The starting design is a 63-residue minibinder directed at a (3R)-hydroxymyristoyl-[acyl carrier protein] dehydratase from Vibrionales.

Target sequence: MSTKRKPTVLASQVDGHSATLQLRVDHDLLDFSGHFTHFPLLPGVTQIDWAMFYGQTLLQCPAAFKGMEVIKFQEPILPDAQVTLSLVWDESKAKLQFSYTSSRDGERVSHSSGKMKLGASSD

Starting binder sequence: DNFFFEFDFNAFLNREDLRVVLSIPDLLWAARETKDPDEKRRLYEEAERLTEEFLERMRREQQ

Here is the predicted structure of the unmutated complex.
């Protein structure tokens, strides 16, 4: 039985305050359980959680979620999809920009994006 | 098989509001694709309920 709540990271690159991750969204992720039985898709909140997690581990972003804005959800991410997560940390404004994209028949597909305000848990 | 509707939220949302709001597009996408009529109805009804709950909360917060 899987307790899996993170994707498979196929590749990642960090350049300054930016990171790019190639992810496989494995069909056995617990996040798909009951979401939804007849049409599984990756929850929007899971996409936020992964962006925060990789921002912390790759870009040393603060851990506390303070809020989110400029939120766009355009197409669902389906089981076994391969997607690119792009992250840009703006330290001066304490905002993490994220986007999830993929490729379909050579064309770029935009799944979701947004800006998260982050801060220190003790502050 | 493309989803042609988008959800844009131009408001600063805390974690609780975000969880509610992000469930709405998930439900609508699944409802559109689901063939089972009982499940399709359930998903649409839940999306409607959450939409009304969110809008009511926003109206009270703007009071």
């Amino acid at each position: 039985m899987s307790t899996k709540r993170k994707p498979t990271v196929l590749a990642s690159q960090v350049d300054g305050h930016s990171a790019t991750l190639q992810l496989r969204v494995d069909h056995d992720l617990l996040d798909f359980s009951g979401h939804f039985t007849h049409f599984p898709l990756l929850p929007g909140v899971t996409q936020i959680d992964w962006a925060m997690f990789y921002g912390q581990t790759l870009l040393q972003c603060p851990a506390a979620f303070k809020g989110m804005e400029v939120i766009k959800f355009q197409e669902p991410i389906l089981p076994d999809a391969q997607v690119t997560l792009s992250l840009v940390w703006d330290e001066s404004k304490a905002k993490l920009q994220f986007s999830y994209t993929s490729s379909r028949d050579g064309e770029r597909v935009s799944h979701s994006s947004g800006k998260m305000k982050l801060g220190a848990s003790s502050d | 098989d493309n989803f042609f509707f988008e959800f844009d939220f131009n408001a600063f949302l805390n974690r609780e509001d975000l969880r509610v709001v992000l469930s709405i597009p998930d439900l609508l996408w699944a409802a559109r694709e689901t063939k089972d009529p009982d499940e399709k109805r359930r998903l649409y009804e839940e999306a409607e309920r959450l939409t009304e709950e969110f809008l009511e909360r926003m109206r009270r917060e703007q009071q």

Every structure and effect described here is a computed prediction, unverified by measurement.

The binder's first strand pairs with the target's strand at Ile71 and Phe73, and binder Leu13 adds a backbone hydrogen bond to target Met68. The first helix runs across target Phe65, Ile48, Val45 and Phe73 to the loop bearing His35 and Phe36, which the second helix also touches. Each variant is compared with the baseline, the best design up to that point.

## Positions 22 and 29

Carrying alanine in place of Leu22 and phenylalanine in place of Trp29, the binder is predicted to bind better. Both first-helix side chains shrink. Ala22 gives up target Ile48 but keeps Gly44, Val45 and Phe73, while Phe29 gives up Leu41 but still covers Phe73 through Pro76. Smaller groups may seat the helix more comfortably, though neither substitution can be credited separately. Both enter the baseline.

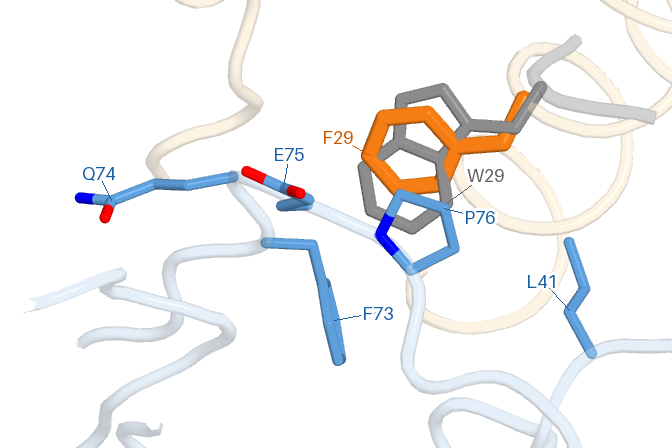
Phenylalanine in place of binder Trp29, near target Leu41 and Phe73 through Pro76, with the old side chain gray, the new one orange and target residues blue. Dashes in these pictures mark polar contacts in a single prediction; the description keeps to bonds found in a majority of the models.

## Positions 26 and 39

The variant with leucine in place of Asp26 and threonine in place of Glu39 is predicted to lose much affinity, and yields no reliable complex. In the baseline, Asp26 hydrogen-bonds to target His35 and the Gly44 backbone, amid Phe36, Leu41 and Pro43. Leucine's side chain cannot make these bonds, a likely cause, although Glu39, which meets target His38 from the second helix, changes too.

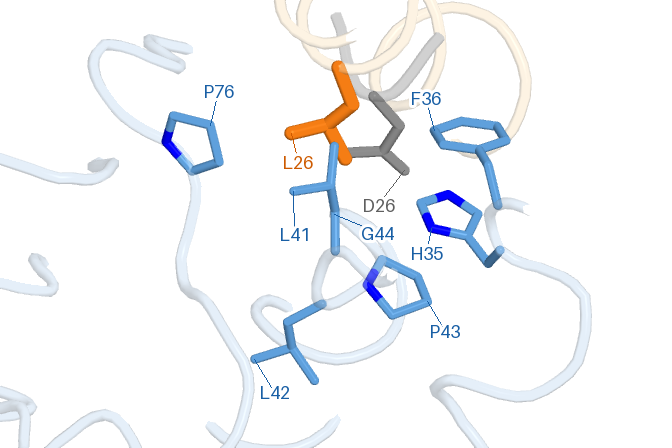
Leucine in place of binder Asp26, near target His35, Phe36 and Gly44.

## Positions 18, 26 and 43

Together, glutamine in place of Leu18, glycine in place of Asp26 and glutamate in place of Leu43 are modelled as highly detrimental to binding. No dependable arrangement emerges. Glycine removes the hydrogen-bonding carboxylate, and polar groups replace leucines that rested on hydrophobic surfaces: target Ile48, Phe65 and Met68 for Leu18, and Phe36 for Leu43. Any of the three could be responsible.

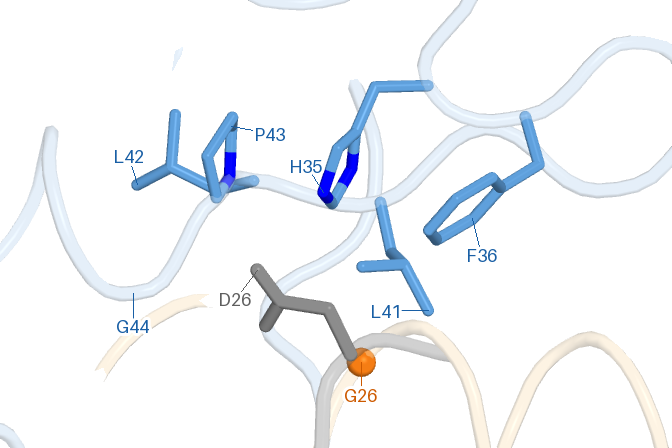
Glycine in place of binder Asp26, near target His35, Pro43 and Gly44.

## Positions 4, 18 and 30

With tyrosine in place of Phe4, phenylalanine in place of Leu18 and serine in place of Ala30, predicted affinity is much lower. Phe18 gains target Val45 and Ile71 but leaves Phe65, and binder Phe7 loses its packing against Ile71. Loop residue 4 moves from target Gln74 to Lys72, while Ser30 stays against Phe36. The ring at 18 may crowd the interface, or the hydroxyl at 30 may suit its aromatic neighbor poorly.

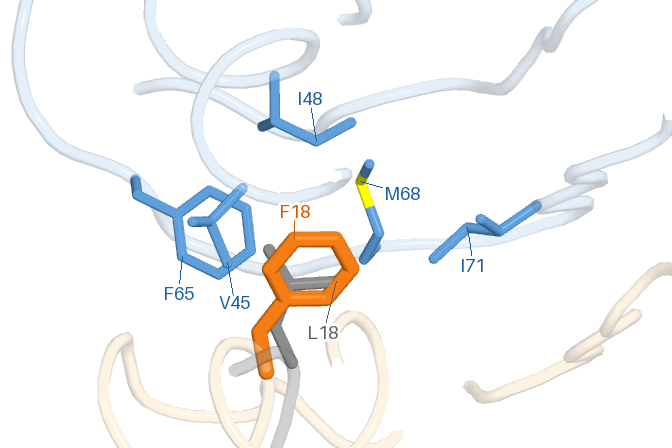
Phenylalanine in place of binder Leu18, among target Val45, Ile48, Phe65, Met68 and Ile71.

## Position 25

The variant with methionine in place of Pro25 is expected to bind more tightly than the baseline. Both residues touch target Phe73, so the gain involves no new partner. Methionine plausibly molds better to the ring, and it restores a backbone amide hydrogen that proline denies the first helix. Met25 is carried forward.

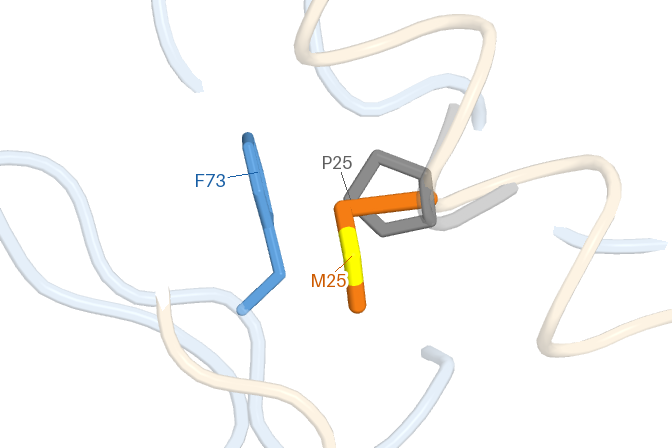
Methionine in place of binder Pro25, beside target Phe73.

## Position 4

For tyrosine in place of Phe4, the model expects binding to hold roughly steady. Phe4 has no persistent contact in this baseline, and tyrosine reaches target Lys72 without evident benefit. This suggests that the earlier loss involving Tyr4 came from position 18 or 30. Phe4 stays.

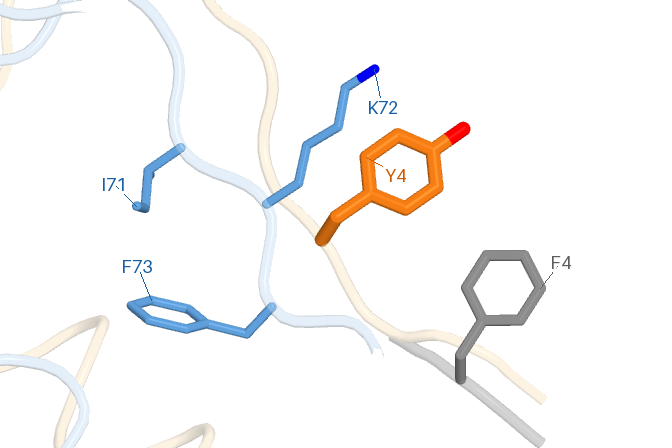
Tyrosine in place of binder Phe4, near target Ile71, Lys72 and Phe73, with the old binder superimposed on the new pose.

## Positions 2 and 25

Carrying glycine in place of Asn2 and glutamate in place of Met25, the binder is impaired in predicted binding. Near the chain's beginning, residue 2 loses only a glancing contact with target Glu75. Glu25 still lies against Phe73, but a carboxylate is a poor partner for an aromatic face, making it the likelier, though unproven, cause.

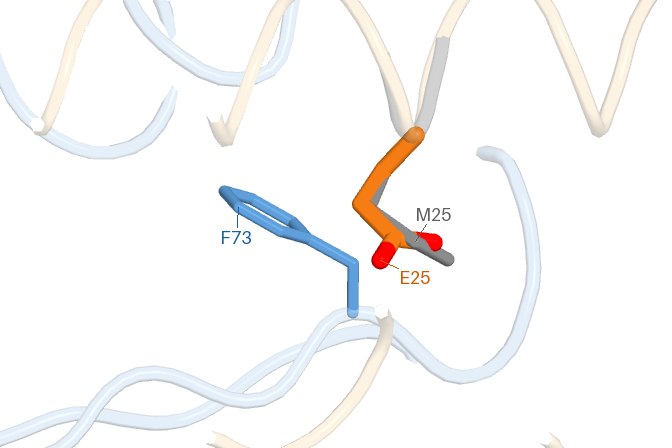
Glutamate in place of binder Met25, beside target Phe73.

## Positions 7 and 20

The variant with tyrosine in place of Phe7 and threonine in place of Val20 is computed to be about neutral for affinity. On the binder's strand, Phe7 only grazes target Ile71, and tyrosine adds an equally faint touch on Val70. Helix position 20 has no lasting contact in either form. Such peripheral changes apparently matter little, and neither is kept.

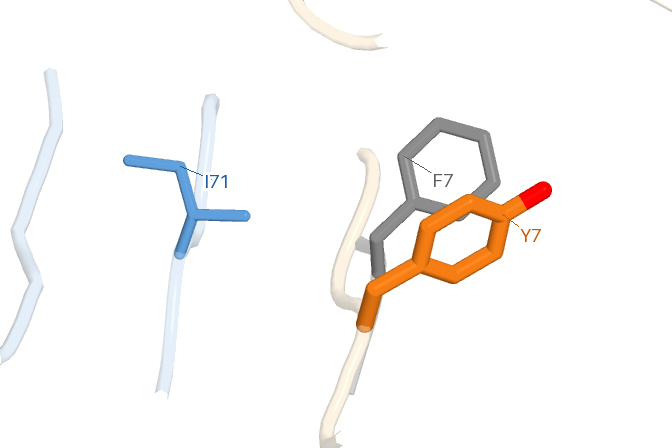
Tyrosine in place of binder Phe7, beside target Ile71.

## Positions 13 and 39

For predicted binding, methionine in place of Leu13 with leucine in place of Glu39 is detrimental. Loop residue 13 retains its backbone hydrogen bond to target Met68 and now also packs against it. Leu39 still meets target His38, but binder Leu43 loses Phe36. The second helix may sit less well, though the contacts do not settle which substitution is at fault.

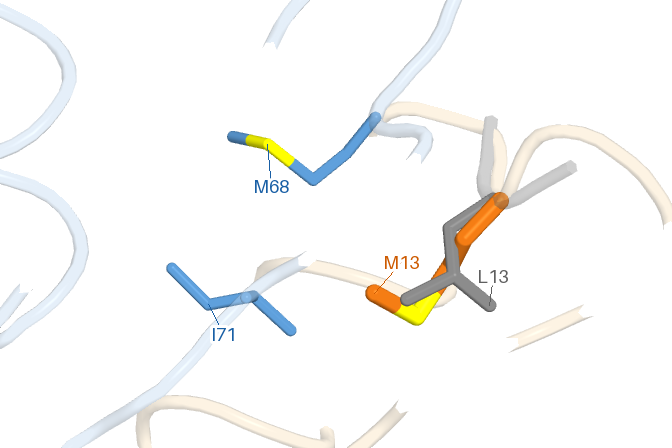
Methionine in place of binder Leu13, near target Met68 and Ile71.

## Position 26

With glutamate in place of Asp26, predicted affinity is far lower, and the binder finds no convincing placement. This substitution stands alone, preserving the charge and adding just one methylene group. The site formed by target His35 and the Gly44 backbone therefore appears to demand a carboxylate at a precise distance from the helix.

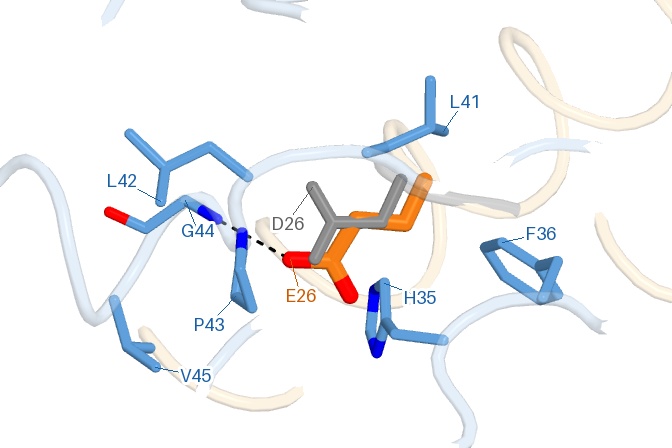
Glutamate in place of binder Asp26, near target His35, Phe36, Pro43 and Gly44.

## Positions 12 and 26

The variant with isoleucine in place of Phe12 and glutamate in place of Asp26 is expected to bind far more weakly. Here a complex does form. Glu26 makes the same hydrogen bonds as aspartate, and Ile12 extends the loop's contact from target Gly67 to Met68 and Glu69. However, binder Glu39 and Leu43 lose target His38 and Phe36. The longer side chain may keep its bonds only by displacing the neighboring helix.

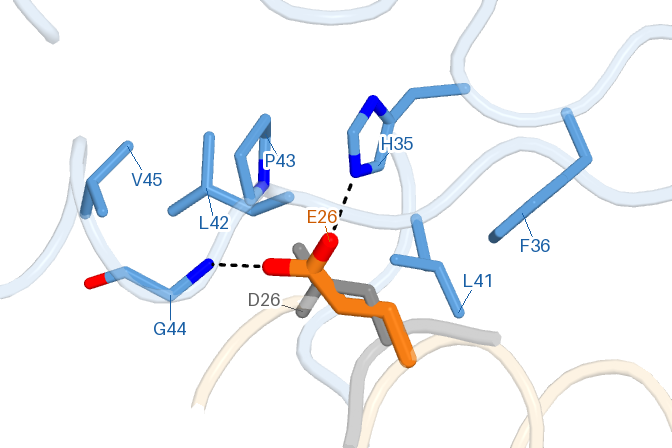
Glutamate in place of binder Asp26, beside target His35, Leu41 and Gly44.

## Position 26 again

For tyrosine in place of Asp26, the model expects binding to fall steeply, and offers no trustworthy pose. A bulky neutral ring probably cannot fit between target His35, Phe36, Leu41 and Pro43 while reproducing the carboxylate's hydrogen bonds. Asp26 remains in the baseline.

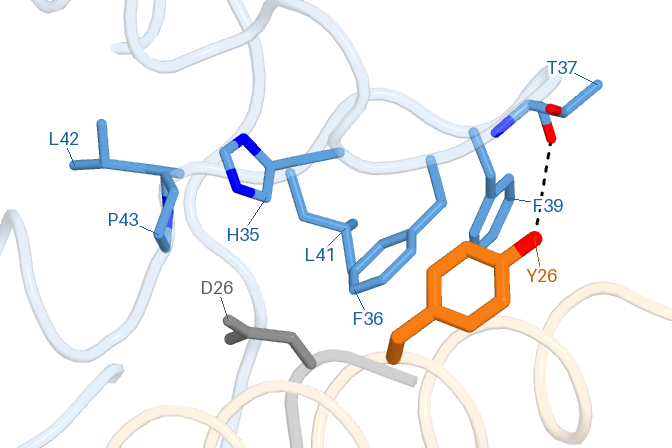
Tyrosine in place of binder Asp26, near target His35, Phe36, Leu41 and Pro43.

## Positions 7 and 29

Carrying glutamate in place of Phe7 and asparagine in place of Phe29, the binder is severely impaired in modelled binding. Glu7 loses the faint contact with target Ile71. Asn29 gains a hydrogen bond to the Phe73 backbone, but of the ring's broad packing only Pro76 remains. Binder Glu33 also comes close to the like-charged target Glu75. Lost aromatic coverage probably outweighs the new bond, although position 7 may contribute.

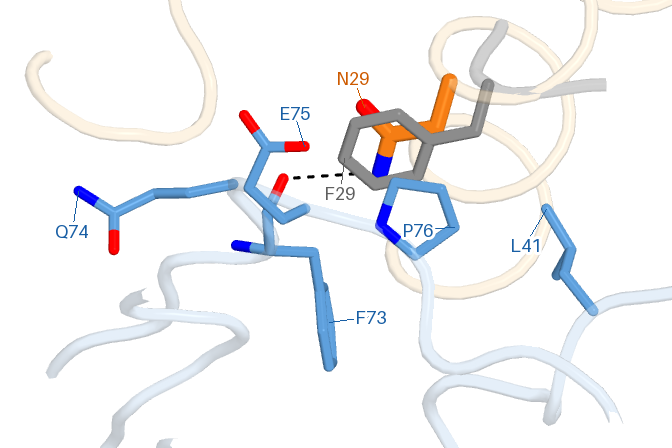
Asparagine in place of binder Phe29, near target Phe73, Gln74, Glu75 and Pro76.

## Positions 18, 29 and 39

The variant with methionine in place of Leu18, lysine in place of Phe29 and serine in place of Glu39 is predicted to reduce affinity greatly. Its placement is too uncertain to read contacts from. Lysine could in principle pair with target Glu75, but lacks the flat face that covers Phe73 and Pro76. That is one possible explanation, since the residues meeting target Ile48 and His38 also change.

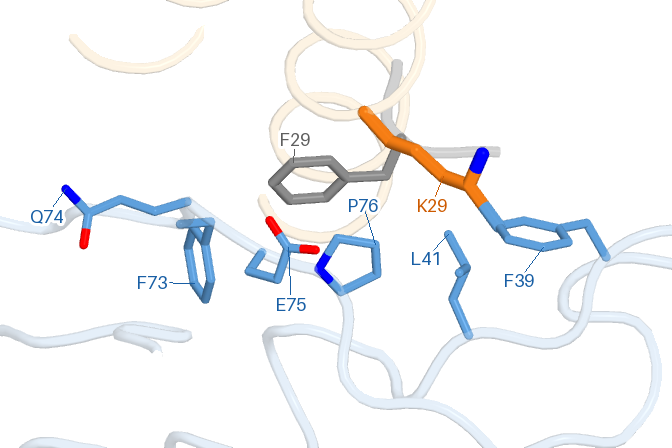
Lysine in place of binder Phe29, near target Phe73, Glu75 and Pro76.

## Positions 12, 15 and 19

Serine in place of Phe12, tryptophan in place of Arg15 and lysine in place of Arg19 are together predicted to benefit binding. In this baseline Arg15 packs only against target Phe65, whereas tryptophan also reaches Ile48 and Met52. Ser12 touches Gly67, Met68 and Glu69, and Lys19 keeps Val45. Covering the hydrophobic patch with an indole ring is an attractive explanation, but its share cannot be separated. All three join the baseline.

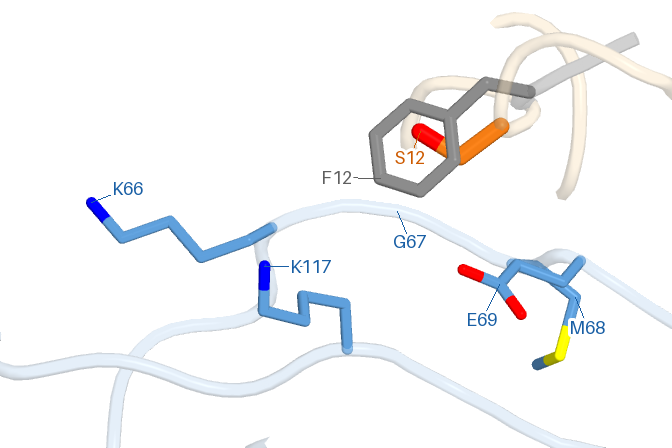
Serine in place of binder Phe12, near target Gly67, Met68 and Glu69.

## Positions 12 and 23

With methionine in place of Ser12 and leucine in place of Ser23, computed affinity is about the same. Met12 adds target Lys117 to its contacts and Leu23 brushes His35 and Phe36, while binder Leu43 loses Phe36. These marginal gains and losses may cancel. Both serines are retained.

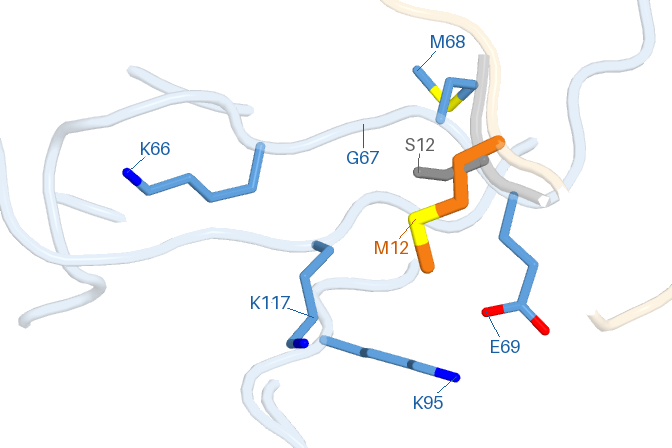
Methionine in place of binder Ser12, near target Gly67, Met68, Glu69 and Lys117.

## Position 18

The variant with valine in place of Leu18 is expected to bind about as well as the baseline. Leucine touches target Ile48, Phe65, Met68 and Ile71, whereas valine reaches only Met68. The contacts do not explain this tolerance, though neighboring Trp15 may compensate by covering Ile48 and Phe65. Leu18 stays.

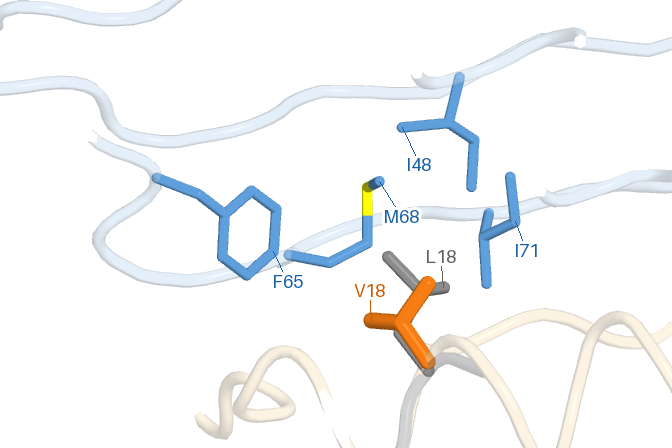
Valine in place of binder Leu18, near target Ile48, Phe65, Met68 and Ile71.

## What the target asks of a binder

The best design carries Ser12, Trp15, Lys19, Ala22, Met25 and Phe29. It is predicted to bind far better than the starting design, through a confidently modelled interface.

Final binder sequence: DNFFFEFDFNASLNWEDLKVVASIMDLLFAARETKDPDEKRRLYEEAERLTEEFLERMRREQQ

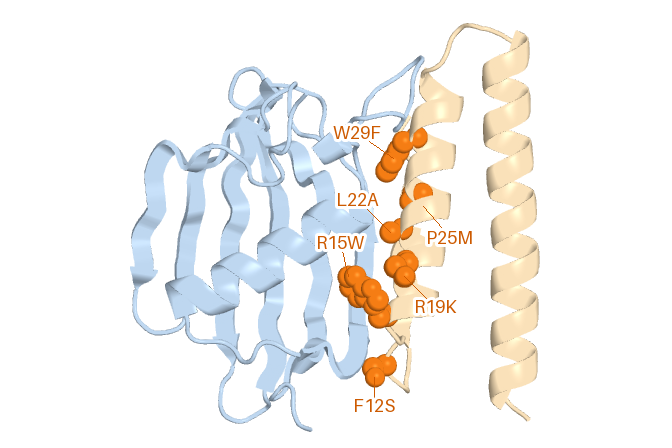
The final complex, with the target pale blue, the binder pale orange and side chains that differ from the start as orange spheres.

The predictions most clearly favor aspartate at binder position 26, hydrogen-bonded to target His35 and the Gly44 backbone. Every variant replacing it fares far worse, even with glutamate.

Around that polar anchor, they favor hydrophobic side chains of suitable size: methionine at 25 against target Phe73, phenylalanine at 29 over Phe73 through Pro76, and leucine or valine at 18 against Met68. Alanine at 22 beside target Gly44, and tryptophan at 15 across Ile48, Met52 and Phe65, also belong to improved variants, though neither is tested alone. Binder Leu13 keeps its backbone bond to target Met68, and the second helix's Glu39 and Leu43 meet His38 and Phe36.

The predictions argue against proline at 25 and, on the weaker evidence of combined substitutions, against glutamate there, polar residues at 29, and a ring at 18 together with serine at 30. Extra peripheral contacts at positions 4, 7, 12 and 23 bring no expected gain.